# A minibinder against a putative restriction endonuclease domain protein

An aspartate on a helix of the target stands out at this site, with polar and hydrophobic side chains of the starting binder gathered around it. The target is a putative restriction endonuclease domain-containing protein from Actinomycetes, and the binder has 63 residues. All structures and binding effects here are computed, not measured.

Target sequence: MSTQVSAEQYASWPEERCAGVEIVDGVAVDRPSASKRHNRLARILANALDAAAGPDWNADTDFDVRLQDVPLTNRRPDVTVYRAETIDLTPTRPDHVLLVVEVVSPGSETTDRVVKVNQYAKAGIPFYWRVEQAVTGVPVIYTYVLDPATRAYRDGEMFTGAINAAAPFSVTVDLGTV

Starting binder: MTPEEKLEVAEKLGASGKLSEGYYMYLANLFYRGKDNPESREEFLKAYDHAVRKYEERERRKQ

Predicted complex (target, then binder):
Amino acid sequence: MSTQVSAEQYASWPEERCAGVEIVDGVAVDRPSASKRHNRLARILANALDAAAGPDWNADTDFDVRLQDVPLTNRRPDVTVYRAETIDLTPTRPDHVLLVVEVVSPGSETTDRVVKVNQYAKAGIPFYWRVEQAVTGVPVIYTYVLDPATRAYRDGEMFTGAINAAAPFSVTVDLGTV
Amino acid sequence: MTPEEKLEVAEKLGASGKLSEGYYMYLANLFYRGKDNPESREEFLKAYDHAVRKYEERERRKQ
Repeated sequence: MSTQVSAEQYASWPEERCAGVEIVDGVAVDRPSASKRHNRLARILANALDAAAGPDWNADTDFDVRLQDVPLTNRRPDVTVYRAETIDLTPTRPDHVLLVVEVVSPGSETTDRVVKVNQYAKAGIPFYWRVEQAVTGVPVIYTYVLDPATRAYRDGEMFTGAINAAAPFSVTVDLGTV
Repeated sequence: MTPEEKLEVAEKLGASGKLSEGYYMYLANLFYRGKDNPESREEFLKAYDHAVRKYEERERRKQ
């Protein structure tokens, strides 16, 4: 008998409850309140990624990505790049995802950073970007590229203040004024 | 054509710039997941067919 939140139980929740949490191995974890700077970064990144991705992909913010059904693991990344044809398919699953972007606040726990990186790699997300908000100065962006055979991330190019990435597709975005 | 042969075709398209690096990596990831997961294998086949159909349509329009 499980005391964990199942996918069936989660499906019965009102959206406002779902929006306030992530589920990790059946355990609901509150999502921290986002700052204006966090939300602005996510919006700018989503818009730039969506414009650059071409017709096969959409980039949108703040919706469920179902990494695992049993035990339930359900994340809400700040930005997700996904197969455009799946826009009405719920939940979003790793097989439809190209890139996940997480915008991380100063002072966030290091263990959360490690847990999320490992979860996305294990789920088979090909590209992962972690955007570190600065206390002072400009954001730093760490990128990760999955090795499909081992399901482990390799470090990609790191950016400071602006992204000029060639992968997963060519995209340029200035983050220096955020 | 086997899934392995399809991935080789996708790799060549990626290397020649006819398929984006991101799309190739997406296909490669689905291929490896598909070894243990029938749903991922089905998704690989669909995504591969989509990419090849689009490439073939572009080549026809150039003629």

The aspartate is D95. Binder helix 2 runs past it and also meets target W57, R83, G124, P126, F127, P148 and P168, while helix 3 reaches D56, D95 and H96. Every substitution is in the binder, and each variant is built on the running best and compared with it.

## 1. N29->K/Y32->S

Binder N29 hydrogen-bonds to the backbone of target G124 and rests against P126, while Y32 covers P148 and A149. Predicted affinity is far lower, and the starting design stays. The variant has no reliable pose. Lysine may be too long for this spot and serine too small to cover the loop, but the two effects cannot be separated.

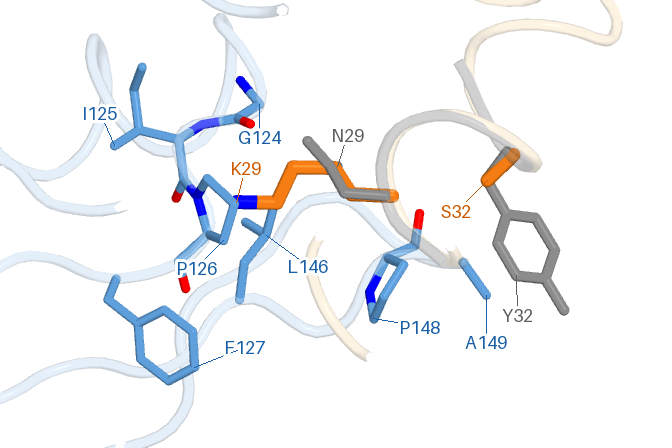
N29->K/Y32->S laid onto the earlier pose near G124, P126, P148 and A149, with old side chains gray, new ones orange and target residues blue. In every panel, a dashed line is a polar contact in that particular model; the discussion ignores those that don't recur across predictions.

## 2. G22->L/E43->V

The backbone of binder G22 hydrogen-bonds to that of target P168. E43 touches H96 and lies near the like-charged E85. The predicted effect is strongly negative, so neither substitution is kept. No dependable binding mode emerges, perhaps because such a close backbone approach leaves no room for leucine, though valine could also contribute.

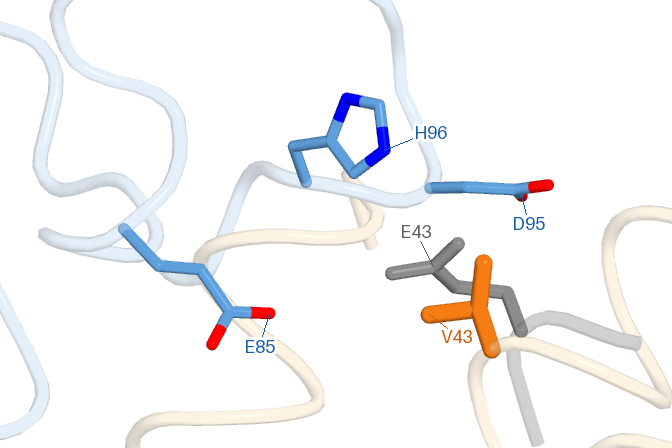
E43->V overlaid on the earlier pose, with target E85, D95 and H96.

## 3. L30->F/K54->F

Binder L30 leans on target D95, and K54 forms a salt bridge with D56. This pair is dropped, with much lower predicted affinity. Its placement on the target is uncertain. Phenylalanine cannot replace the lysine's charge, and a second ring might crowd D95.

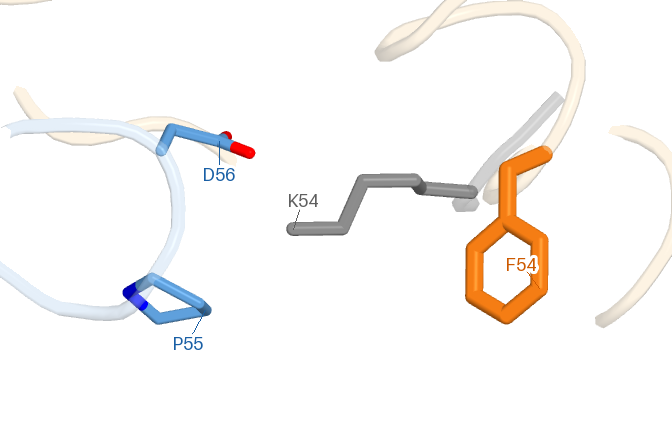
K54->F overlaid on the earlier pose, beside target P55 and D56.

## 4. S16->A/K62->R

Neither S16 in binder helix 1 nor K62 in helix 3 makes lasting contact with the target. Predicted affinity is about the same, and the running best stands. The new residues also stay clear of the interface, which probably explains the result.

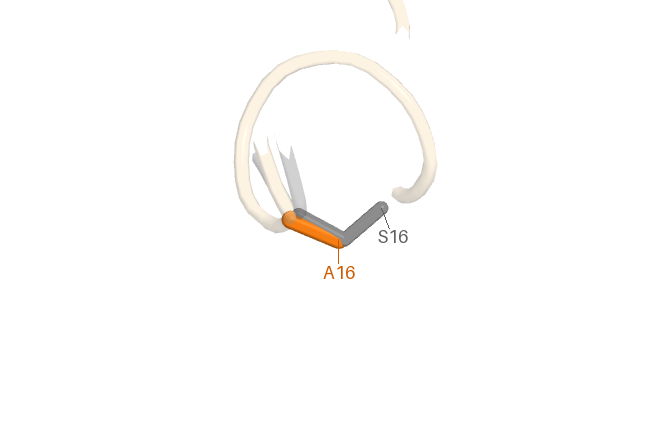
S16->A, with no target residue near enough to be drawn.

## 5. E21->K/L30->S

Binder E21 only grazes target A167 and P168, and L30 sits against D95. The predicted effect is large and negative; the variant is discarded. It cannot be placed with confidence. Both replacements of L30 so far come with this result, suggesting that leucine's size and shape matter, although neither is tested alone.

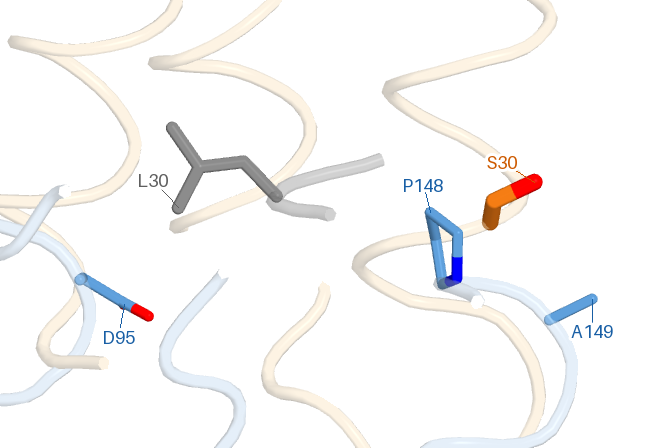
L30->S overlaid on the earlier pose, with target D95, P148 and A149.

## 6. Y23->F/Y26->E

Both binder tyrosines lie against target W57 and R83. Y23 also hydrogen-bonds to R83, while Y26 touches H96 and bonds to the backbone of D95. Predicted affinity is much lower, leaving the starting design in place. Again the pose is unresolved. Glutamate removes a well-connected ring and brings negative charge toward D95, plausibly a greater disruption than losing the hydroxyl at 23.

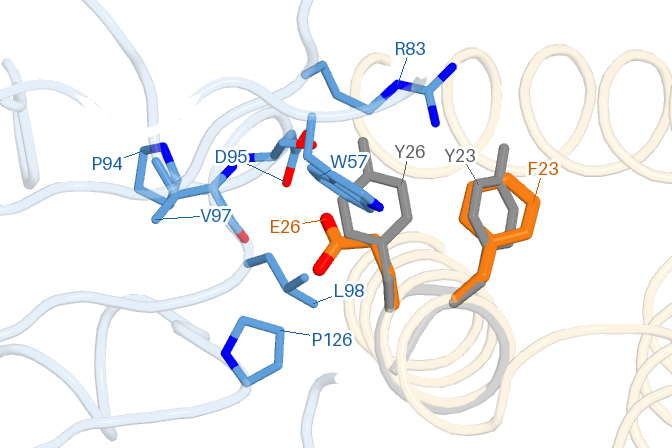
Y23->F/Y26->E overlaid on the earlier pose, with target W57, R83 and D95.

## 7. N29->T/E43->S

Binder N29 meets target G124 and P126, and E43 lies against H96 near the acidic E85. Predicted affinity is higher, and this variant becomes the running best. T29 rests on P126 without the asparagine's hydrogen bond, while S43 touches and hydrogen-bonds to D95. A compact fit at 29, relief of repulsion at 43 or the new bond could each account for the gain.

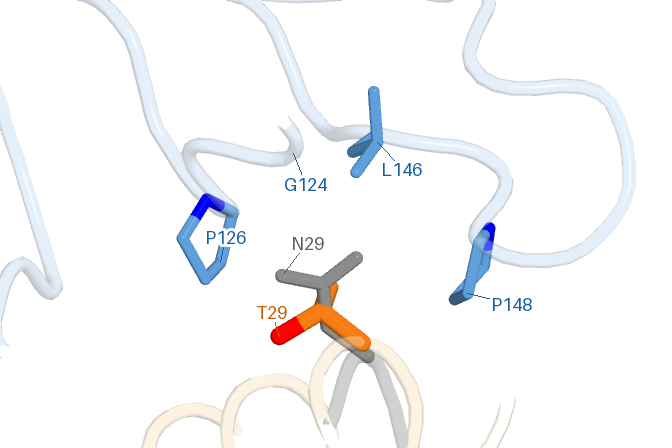
N29->T with target G124, P126, L146 and P148.

## 8. S16->A/M25->Y

Binder S16 is away from the interface, whereas M25 nestles against target F127 and P148. The predicted effect is neutral, so the pair is not carried forward. Y25 keeps F127, trades P148 for V145 and hydrogen-bonds to R154. The exchange seems roughly even, and A16 again has no stable contact.

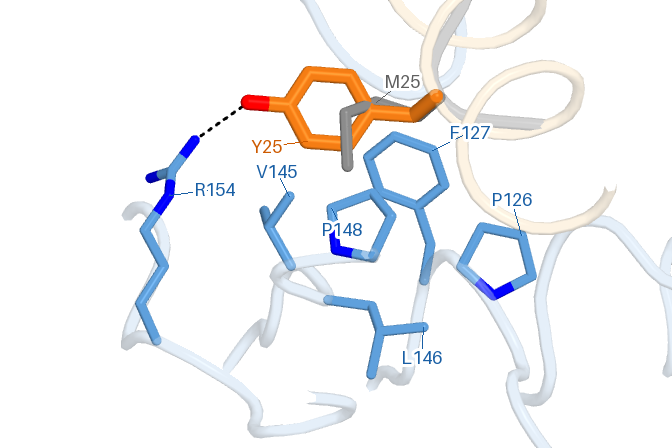
M25->Y among target F127, V145, P148 and R154.

## 9. Y23->R/E39->K

Binder Y23 packs against target W57 and hydrogen-bonds to R83; E39 just brushes D95. With far lower predicted affinity, the variant is set aside. R23 gains a salt bridge to D56 but gives up both earlier contacts, and K39 remains marginal. Losing W57 or bringing positive charge near R83 may outweigh the new ion pair.

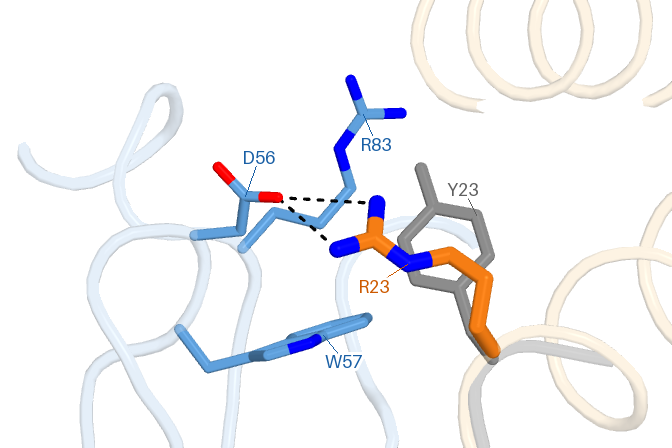
Y23->R beside target D56, W57 and R83.

## 10. Y26->F/Y32->L

Binder Y26 contacts target W57, R83 and D95, hydrogen-bonding to the D95 backbone, and Y32 spans P148 and A149. The predicted effect is sharply negative, and both tyrosines stay. F26 retains the packing and adds V97 but has no hydroxyl for the bond. L32 reaches only P148. Either the missing bond or the reduced coverage could be responsible.

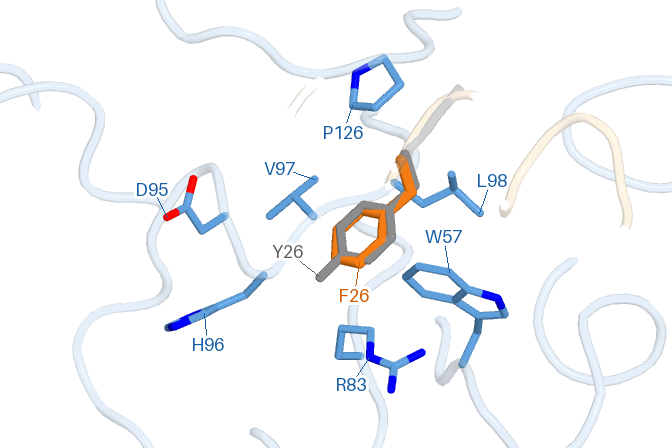
Y26->F with target W57, R83, D95 and V97.

## 11. M25->W/H50->Y

Binder M25 contacts target F127 and P148, while H50 rests on and hydrogen-bonds to D56. Predicted affinity comes out much lower, so the running best holds. W25 keeps both partners and adds V145, and Y50 interacts with D56 as histidine does. These contacts do not explain the loss.

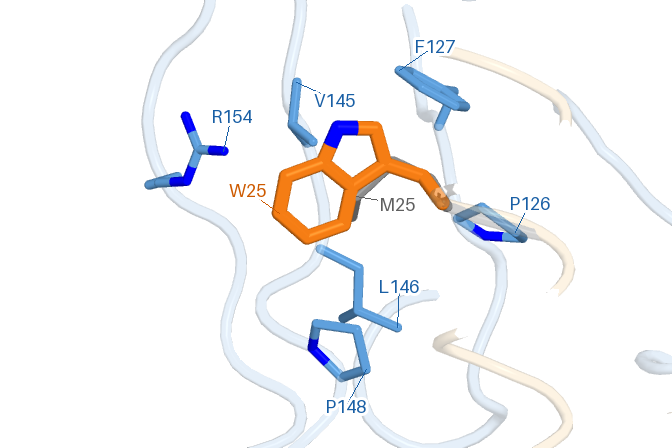
M25->W with target F127, V145 and P148.

## 12. P3->A/Y23->D

Binder P3 has no regular partner on the target, and Y23 contacts W57 and R83. The predicted effect is positive, and both substitutions enter the running best. D23 hydrogen-bonds to W57, and M25 now also reaches L146. A3 remains off the interface, making D23 the likelier cause, though this is not isolated. The gain comes despite a like charge near D56; a short hydrogen-bond acceptor may suit the W57 region better than tyrosine or arginine.

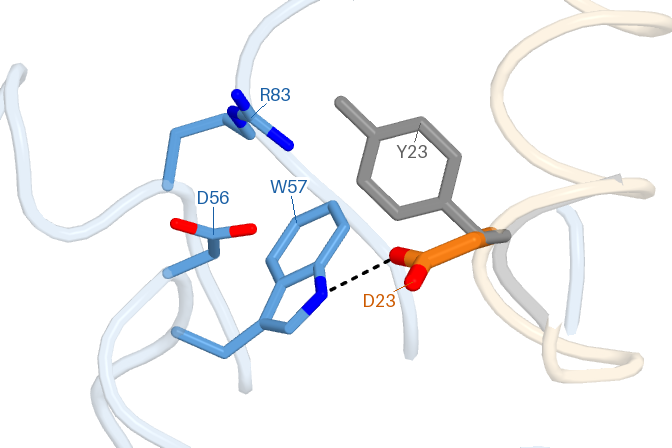
Y23->D beside target D56, W57 and R83.

## 13. M25->Y/D36->E

Binder M25 now touches target F127, L146 and P148, while D36 has no persistent contact. Predicted affinity is essentially unchanged, and neither substitution is adopted. Y25 meets F127, V145 and P148 and again bonds to R154, and E36 stays off the target. As before, the extra hydrogen bond brings no evident advantage.

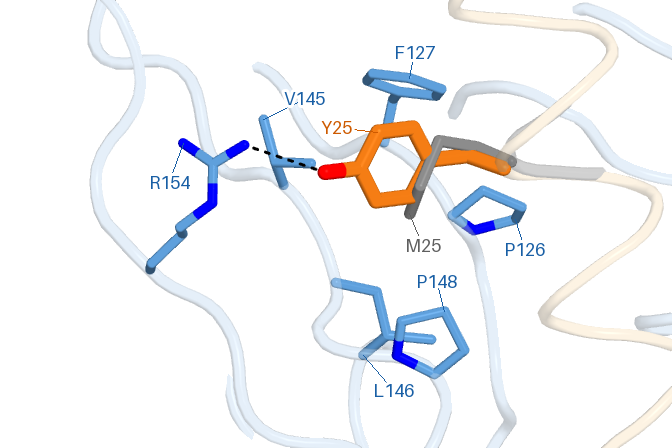
M25->Y with target F127, V145, L146, P148 and R154.

## 14. R33->I/H50->R

Binder R33 lies against target P94 and D95, forms a salt bridge with D95 and hydrogen-bonds to the A123 and G124 backbones, close to the like-charged R151. H50 bonds to D56. Predicted affinity is lower, so the variant is not kept. I33 touches only R151, and R50 leaves D56 to pair with E85, near the positive R83. Contact with L146 passes from M25 to T29. The lost polar interactions at either position probably cost more than the new ones return.

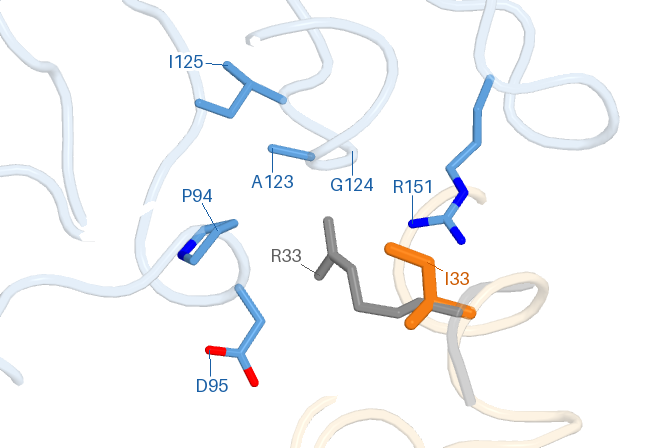
R33->I with target P94, D95, A123, G124 and R151.

## 15. E21->Y/M25->L

Binder E21 rests on target A167, and M25 on F127, L146 and P148. There is no appreciable predicted effect, and the running best remains. Y21 shifts to F127, L25 contacts P126, F127 and P148, and D23 is no longer close to D56. This hydrophobic patch appears to accept several packing arrangements.

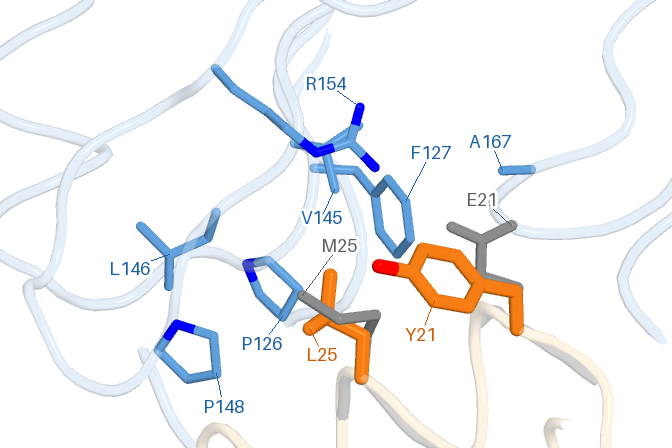
E21->Y/M25->L with target P126, F127, P148 and A167.

## 16. E21->Y/E39->D

Binder E21 touches target A167, while E39 is at the fringe of D95. Predicted affinity holds about level, and the pair is left behind. Y21 contacts F127 and A167 and hydrogen-bonds to R154; D39 stays peripheral. D23 moves away from D56, but M25 loses L146, so small gains and losses may cancel.

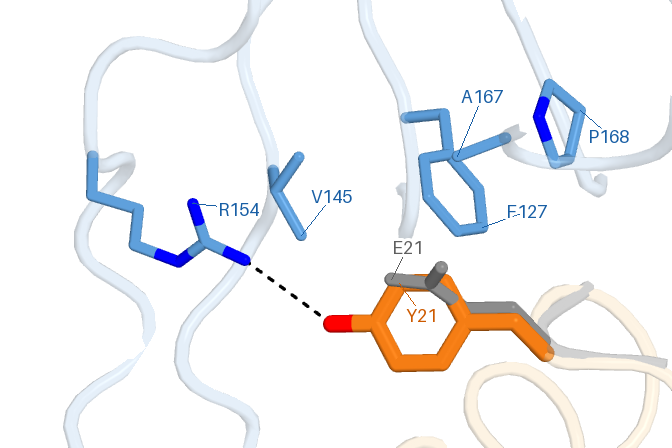
E21->Y with target F127, R154 and A167.

## 17. T29->D/H50->Y

Binder T29 sits against target G124 and P126, and H50 against D56, with a hydrogen bond. The predicted effect is strongly negative, and the variant is rejected. D29 only skims its neighbors, while Y50 keeps the D56 contacts. E21 gains F127 and M25 gains P126, but D95 loses its backbone bond to Y26, its packing with L30 and its salt bridge with R33. A carboxylate so near D95 may disturb this cluster. However, H50->Y also accompanies the large loss in variant 11, so it may share the blame.

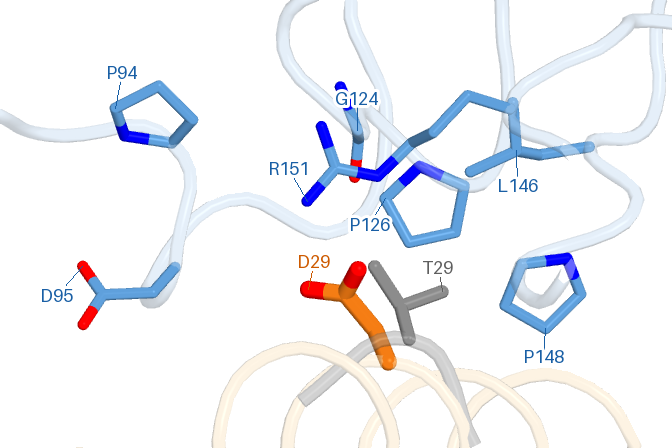
T29->D with target P94, D95, G124 and P126.

## What the target wants from a binder

The best design is variant 12, which carries P3->A/Y23->D/N29->T/E43->S. Its predicted affinity is far higher than that of the start, and its interface is modelled with confidence.

Final binder: MTAEEKLEVAEKLGASGKLSEGDYMYLATLFYRGKDNPESRESFLKAYDHAVRKYEERERRKQ

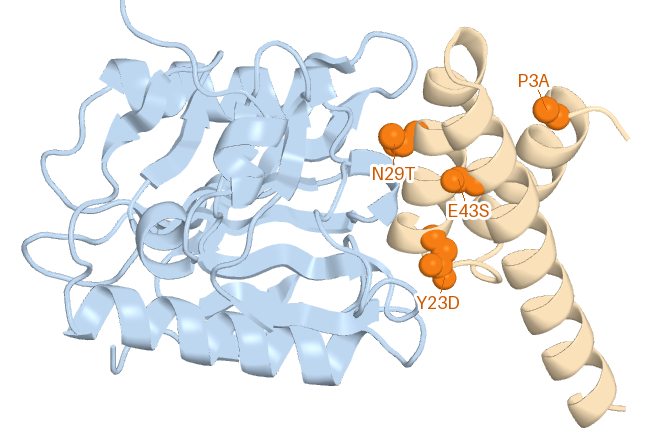
The final complex, with the target pale blue, the binder pale orange and side chains that differ from the start as orange spheres.

The predictions favor a binder that surrounds target D95: tyrosine at 26 to bond to its backbone, leucine at 30 to pack against it, and arginine at 33 to pair with its charge and reach the A123 and G124 backbones. Binder S40, never varied, adds a hydrogen bond. Because substitutions come in pairs, these individual preferences are inferences.

Along binder helix 2, the predictions favor glycine at 22 against target P168, aspartate at 23 for W57, a small neutral threonine at 29 against G124 and P126, and tyrosine at 32 over P148 and A149. On helix 3, they favor H50 and K54 facing target D56, and serine at 43, although the serine's bond to D95 is not seen in the final model. Binder K46 pairs there with target E85.

Binder position 25 accepts methionine, leucine or tyrosine against target F127, and position 21 accepts glutamate or tyrosine. The changes best avoided are those that accompany lower predicted affinity: charge at 29, arginine at 23, bulk at 22, tyrosine or arginine at 50, possibly tryptophan at 25, and replacement of Y26, L30, Y32, R33 or K54. An added salt bridge or a larger ring does not by itself predict tighter binding to this target.